**Client:** The target is the molecular chaperone Tir from Spirochaetota: MERTTKVEEYLIDLGISYQELTNGAWLVEDEDKGMPKMVVSQVDPIVMIRADVMKAPLERREELFATLLRLNGSDFLHGAYAMDGENIIALDTLVYHTLDKDEFRASLEAMAFALSQHYPMLSTFISDKED

The starting nanobody, numbered sequentially along its chain, is: AVQLQASGGGFVQPGGSLRLSCAASGLTMILDAMGWFRQAPGKEREFVSAIRMNTGGTKYADSVKGRFTISRDNSKNTVYLQMNSLRAEDTATYYCAAPWMLGREVDSPSNYDYWGQGTQVTVSS

Folding the sequences together gives this model.
Amino acid sequence: MERTTKVEEYLIDLGISYQELTNGAWLVEDEDKGMPKMVVSQVDPIVMIRADVMKAPLERREELFATLLRLNGSDFLHGAYAMDGENIIALDTLVYHTLDKDEFRASLEAMAFALSQHYPMLSTFISDKED
Amino acid sequence: AVQLQASGGGFVQPGGSLRLSCAASGLTMILDAMGWFRQAPGKEREFVSAIRMNTGGTKYADSVKGRFTISRDNSKNTVYLQMNSLRAEDTATYYCAAPWMLGREVDSPSNYDYWGQGTQVTVSS
């Protein structure tokens, strides 16, 4: 079945811990390689790498969103922070046809690194207050 | 893989005390929060207490306020639940849990992605 061969083959070859969610979607989480929970999805012609980052807070939204936009411009080699409903995600999109193992690894590693660098600062926007 | 190890359960008389621990390992990122839930036989899992790991902010179920205290040790990625003035109704399996995502409400079990195996607390009259 050709649809899972390239992306899953790369995960296997790179020794990255993963779990198949459905046909064409894989959950990646690998502490030894510094890889936080990320979902890799293949929906031809696209391979998407997504990490759920945070629920958008009710307070300091303008400050947070400006910060995320600045990080998109300065700190992401590929990908960006985005909104999905009330959640902030990190997302990278790759073209399946041209994708190779090195490019796939680089995308995963870049997202993992960005999240690890940004997470402490982003966590400061979380409020203990509800309402 | 992320693993949560709960311990410290046991048998205690009403009015007694126990201290639960939950240690996290296999982390890829700093945890946002850790929480305790409990489940008695035939009942749904219910929220007990949670703490935000970065801020130290806490939340308690009304049924345990004033009797239970949650605390953290970030150097060990561990939380503790000090349970005082225990009652028969506190008898349950206690589970620790952690969310993946930042900023989710801490009192809903559906917001938690990692779960420990649980530790039994029995308060016998």

**Consultant:** Every structure and binding outcome here is computed, not measured.

**Client:** The first trial makes M29L and D32Y in the binder. What happens?

**Consultant:** M29 rests against the target's P36, L115 and Y119, while D32 only grazes its Y119 and I126. The variant is predicted to bind far worse than the start, which remains the baseline. No reliable pose emerges, so the cause is unclear, and either mutation could be responsible.

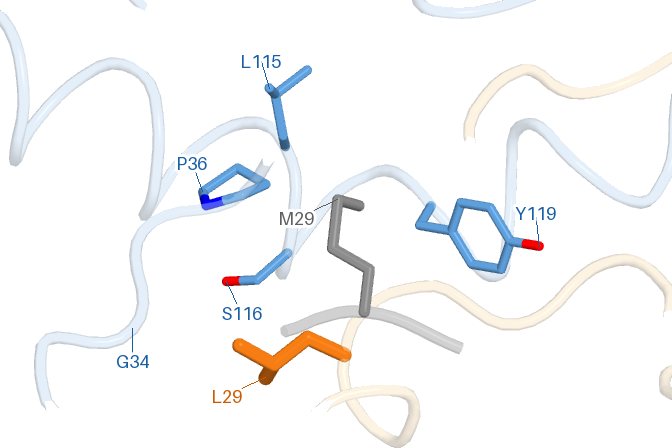
M29L is shown with the old side chain in gray, the new one in orange, and target residues including P36, L115 and Y119 in blue. Here and below, any dashes link polar atoms that lie close in one sampled model; the text counts only contacts that most of the models share.

**Client:** What about G26R, in CDR1?

**Consultant:** The glycine hardly reaches the target's E31. With arginine, the nanobody is predicted to bind better, and this becomes the baseline. R26 lies against E31 and forms a salt bridge with it. That charge pairing probably outweighs two lost contacts, binder R52 with target I126 and binder Y114 with target K37.

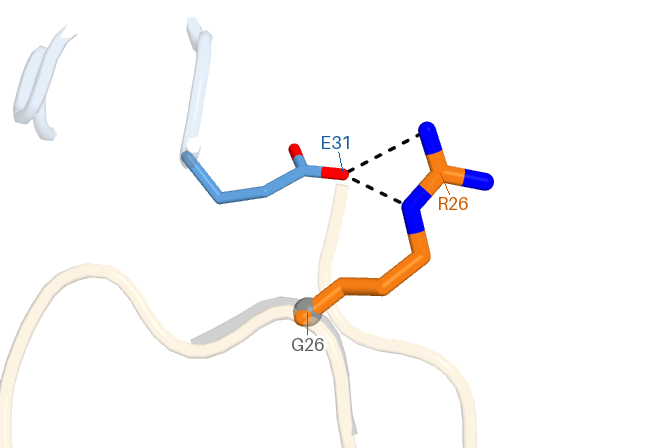
G26R is shown beside the target's E31.

**Client:** How do L31F and R52N fare together?

**Consultant:** L31 in CDR1 has no lasting target contact, and R52 in CDR2 now just brushes the target's I126. Predicted binding is far worse, so both mutations are dropped. The variant cannot be placed with confidence, and such sparse original contacts don't explain the loss.

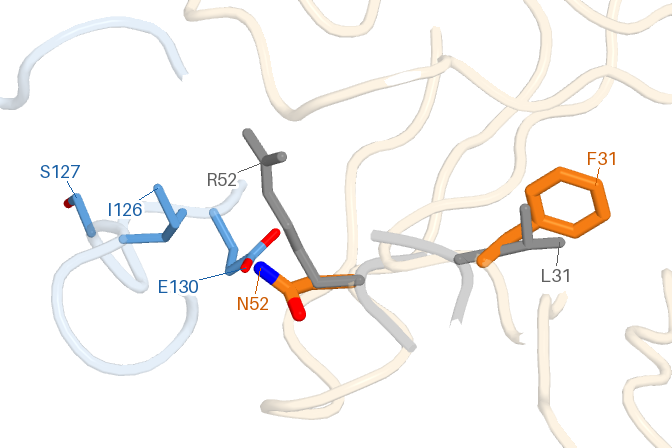
R52N and L31F are laid onto the earlier design's pose, near target I126, S127 and E130.

**Client:** And T58H with Y114H?

**Consultant:** T58 in CDR2 shares a backbone hydrogen bond with the target's D131. Y114 in CDR3 leans on the target's E29 and hydrogen-bonds to it. This pair is predicted to bind far worse, leaving the baseline unchanged. There is no dependable pose. The shorter histidine might fail to reach E29, but the trial doesn't separate the mutations.

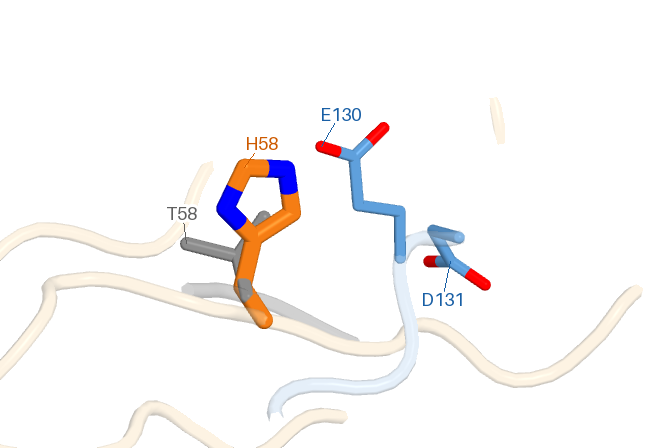
T58H is shown with the target's E130 and D131.

**Client:** What does T28W do alone?

**Consultant:** T28 in CDR1 sits against the target's loop residues E31, M35 and P36. The variant is predicted to bind far worse and is set aside. W28 touches target P36 and S116 but gives up E31 and M35. The binder's M29 also loses target P36, although its R52 regains target I126. In this baseline, the large ring seems to disturb the loop contacts without adding enough in return.

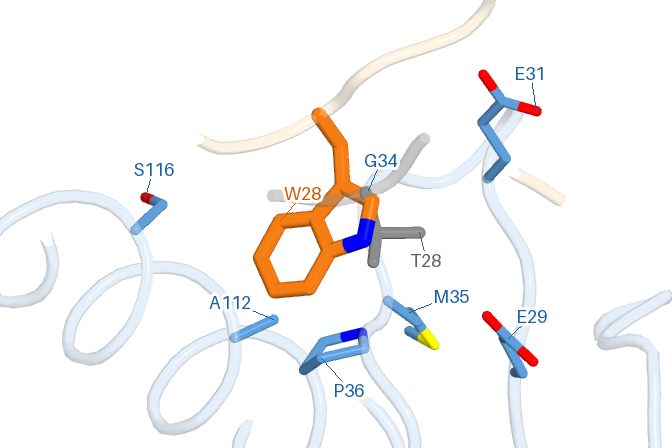
T28W is shown among target residues including E31, M35, P36 and S116.

**Client:** Suppose the binder gets T58R and D113Q.

**Consultant:** T58 has its backbone bond to target D131, and D113 in CDR3 forms a salt bridge with target K37. The prediction is far worse binding, so neither mutation stays. No trustworthy pose is available. Removing the negative charge opposite K37 is a plausible cost, though T58R may contribute.

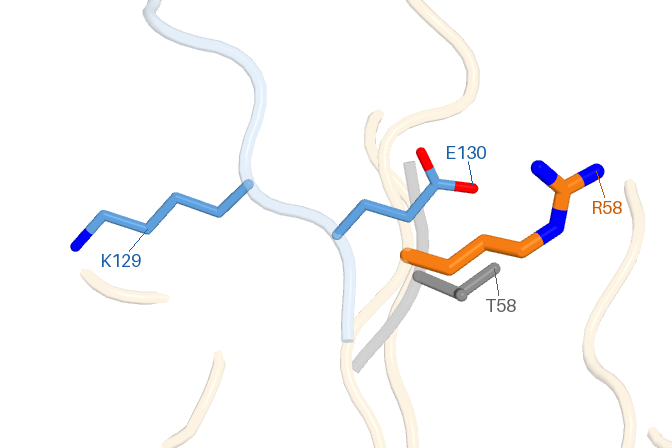
T58R is shown near the target's K129 and E130.

**Client:** What comes of G57Y plus L102M?

**Consultant:** G57 in CDR2 scarcely meets target E130. L102 in CDR3 makes backbone hydrogen bonds with the target's strand residues V53 and K55, and nestles among its M54, Y119, L122, S123 and I126. This design is predicted to bind far better and becomes the baseline.

Y57 lies against target D128 and E130 and hydrogen-bonds to the backbone of K129 between them. M102 keeps all of leucine's contacts. Binder R52 regains target I126, while binder M101 loses target K55. Tyrosine may add useful surface, and flexible methionine may fit the largely hydrophobic pocket more closely, but neither can be credited alone.

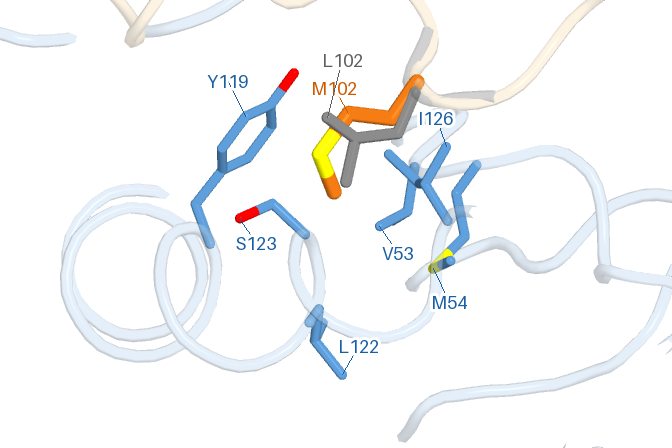
L102M is shown with target V53, M54, Y119, L122, S123 and I126.

**Client:** How does T28W fare on this baseline, together with R104V?

**Consultant:** T28 still touches target E31, M35 and P36, and R104 in CDR3 only skims target K55. The combination is predicted to bind better, so both mutations are carried forward.

W28 now hydrogen-bonds to the backbone of target G34 and spans the target's loop, at G34, M35 and P36, and its helix, at L115, S116 and Y119. V104 still only skims K55. Binder M29 loses target P36 and L115, and binder N54 loses a hydrogen bond to target S123. Tryptophan's value apparently depends on its surroundings: R104V, the two mutations just adopted, or both may let it settle more fully.

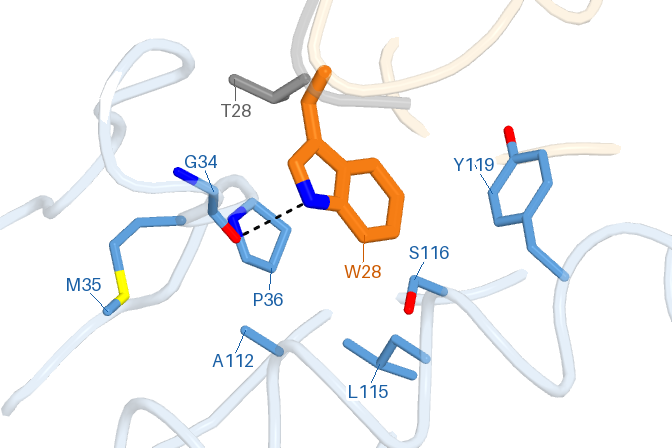
T28W is shown with target residues including G34, P36, L115 and Y119.

**Client:** What about R26M and Y114K?

**Consultant:** R26 has its salt bridge to target E31, and Y114 its hydrogen bond to target E29. Binding is predicted to be far worse, and the baseline holds. M26 makes little contact with E31. K114 forms a salt bridge with E29 but sits near the target's positive K37, and binder W100 loses target P36 and K37. The missing arginine bridge and the repulsion could both matter.

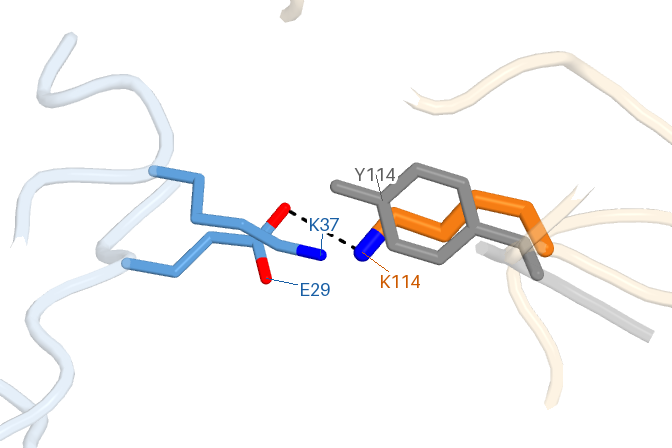
Y114K is shown with the target's E29 and K37.

**Client:** And aromatic residues at those positions, R26F and Y114W?

**Consultant:** These replace the same partners of target E31 and E29. This variant, too, is predicted to bind far worse and is not kept. Each ring only grazes its glutamate. Binder L27 picks up target E31, but binder W28 loses its hydrogen bond to target G34 and its contacts with L115 and S116. Bulk seems a poor substitute for well-placed polar groups here.

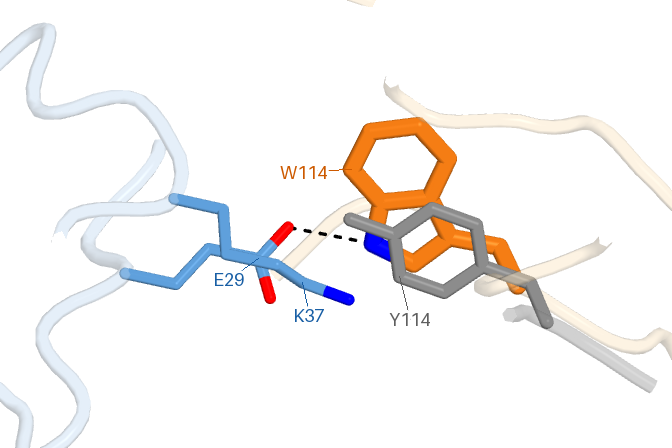
Y114W is shown beside target E29 and K37.

**Client:** What happens with D113R alone?

**Consultant:** D113 pairs with the target's K37. With the charge reversed, the nanobody is predicted to bind far worse, so aspartate stays. R113 bridges to target E29 and lies against K37, while binder W100 loses target P36 and K37. The new salt bridge apparently cannot repay the loss of the old one and the disturbed packing.

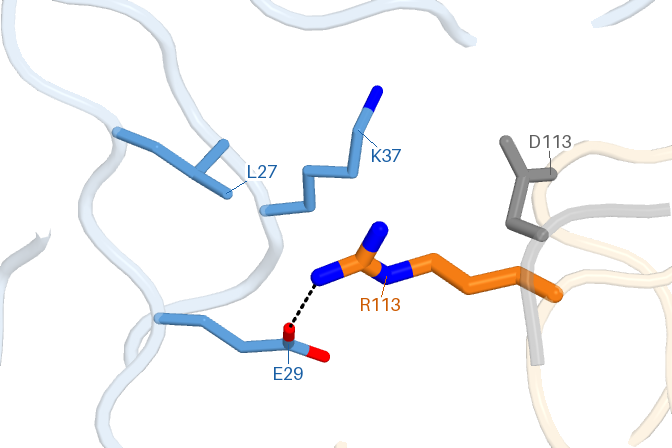
D113R is shown with the target's L27, E29 and K37.

**Client:** How about D113K with Y114R?

**Consultant:** The original residues engage target K37 and E29, respectively. Far worse binding is predicted, and the baseline stands. Without a credible pose, I can only infer that two positive side chains are unwelcome near K37.

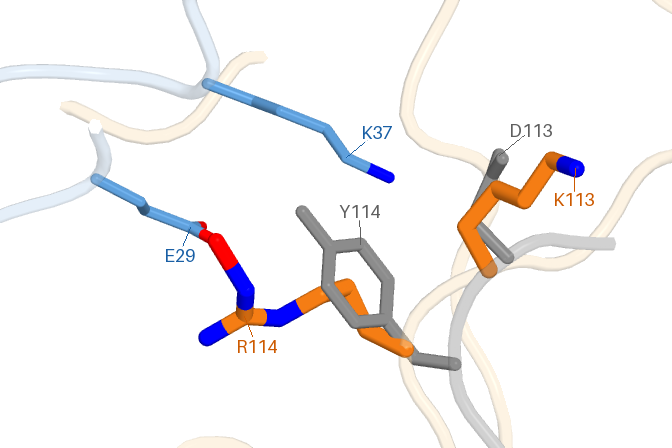
Y114R and D113K are shown with target E29 and K37.

**Client:** What does a small, neutral residue do there, as in D113S?

**Consultant:** It again replaces the salt-bridge partner of target K37. The design is predicted to bind worse and is dropped. S113 hardly touches K37, and binder M101 regains target K55. The penalty is milder than with arginine, suggesting that removing the negative charge costs something and introducing a long, positive side chain costs more.

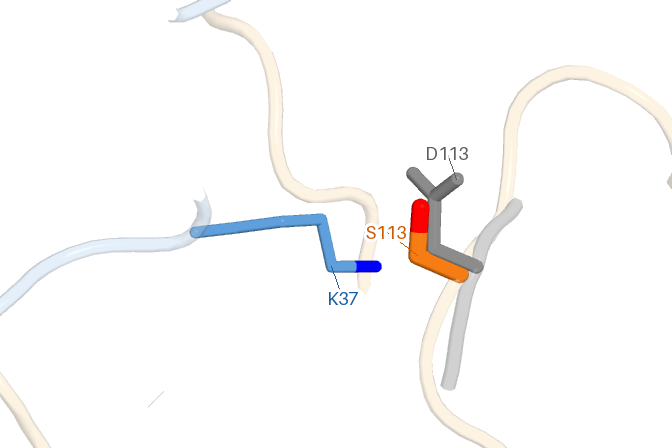
D113S is shown beside the target's K37.

**Client:** And W100L, in CDR3?

**Consultant:** W100 covers the target's P36, K37 and D52, and hydrogen-bonds to the D52 backbone. The leucine variant is predicted to bind far worse, so tryptophan remains. L100 retains only K37, binder D113 loses its salt bridge, and binder W28 loses its hydrogen bond to target G34 and contact with L115. Leucine lacks both the broad ring and its hydrogen-bond donor, which probably also steady the neighboring contacts.

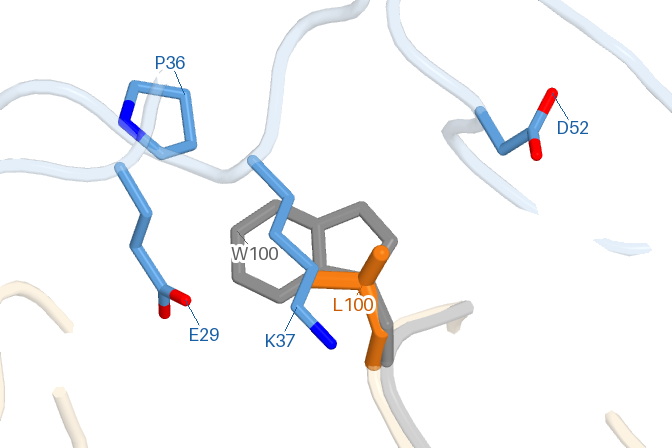
W100L is shown with target E29, P36, K37 and D52.

**Client:** What about M102K?

**Consultant:** M102 occupies the pocket lined by target M54, Y119, L122, S123 and I126. With lysine, the design is predicted to bind far worse, and the baseline is retained. No convincing pose results. Burying a charge among mostly nonpolar side chains is the likely problem.

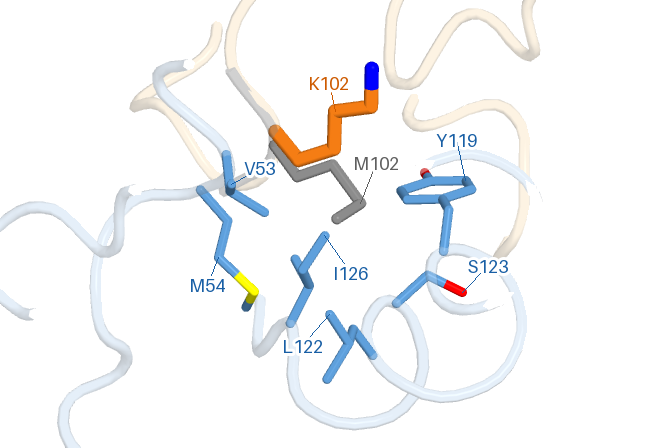
M102K is shown with target residues including M54, Y119, L122 and I126.

**Client:** Which design is best overall?

**Consultant:** The one carrying G26R, T28W, G57Y, L102M and R104V. It is predicted to bind far better than the start, and its interface is modelled with confidence. Its sequence is: AVQLQASGGGFVQPGGSLRLSCAASRLWMILDAMGWFRQAPGKEREFVSAIRMNTGYTKYADSVKGRFTISRDNSKNTVYLQMNSLRAEDTATYYCAAPWMMGVEVDSPSNYDYWGQGTQVTVSS

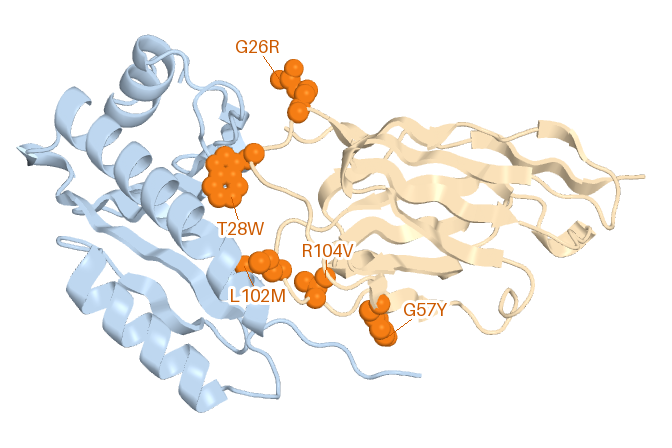
The whole final complex is shown with the target in pale blue, the binder in pale orange, and side chains that differ from the start as orange spheres.

**Client:** So what does this target want from a binder?

**Consultant:** The predictions favor a hydrophobic center flanked by matched polar groups. In CDR3, that means tryptophan at 100 and a nonpolar residue such as methionine at 102, whose backbone pairs with the target's strand while its side chain fills the pocket beside the helix. Around them, they favor arginine at binder position 26 for target E31, aspartate at 113 for target K37, and tyrosine at 114 for target E29, although 114 is only ever changed alongside another position.

Binder Y57, against target D128, and binder W28, between the target's loop and helix, are each favored as part of a pair of mutations, and W28 depends strongly on context. The predictions argue against a positive charge at binder positions 102, 113 or 114, against trading W100 for leucine, and against giving up the salt bridges to target E31 and K37.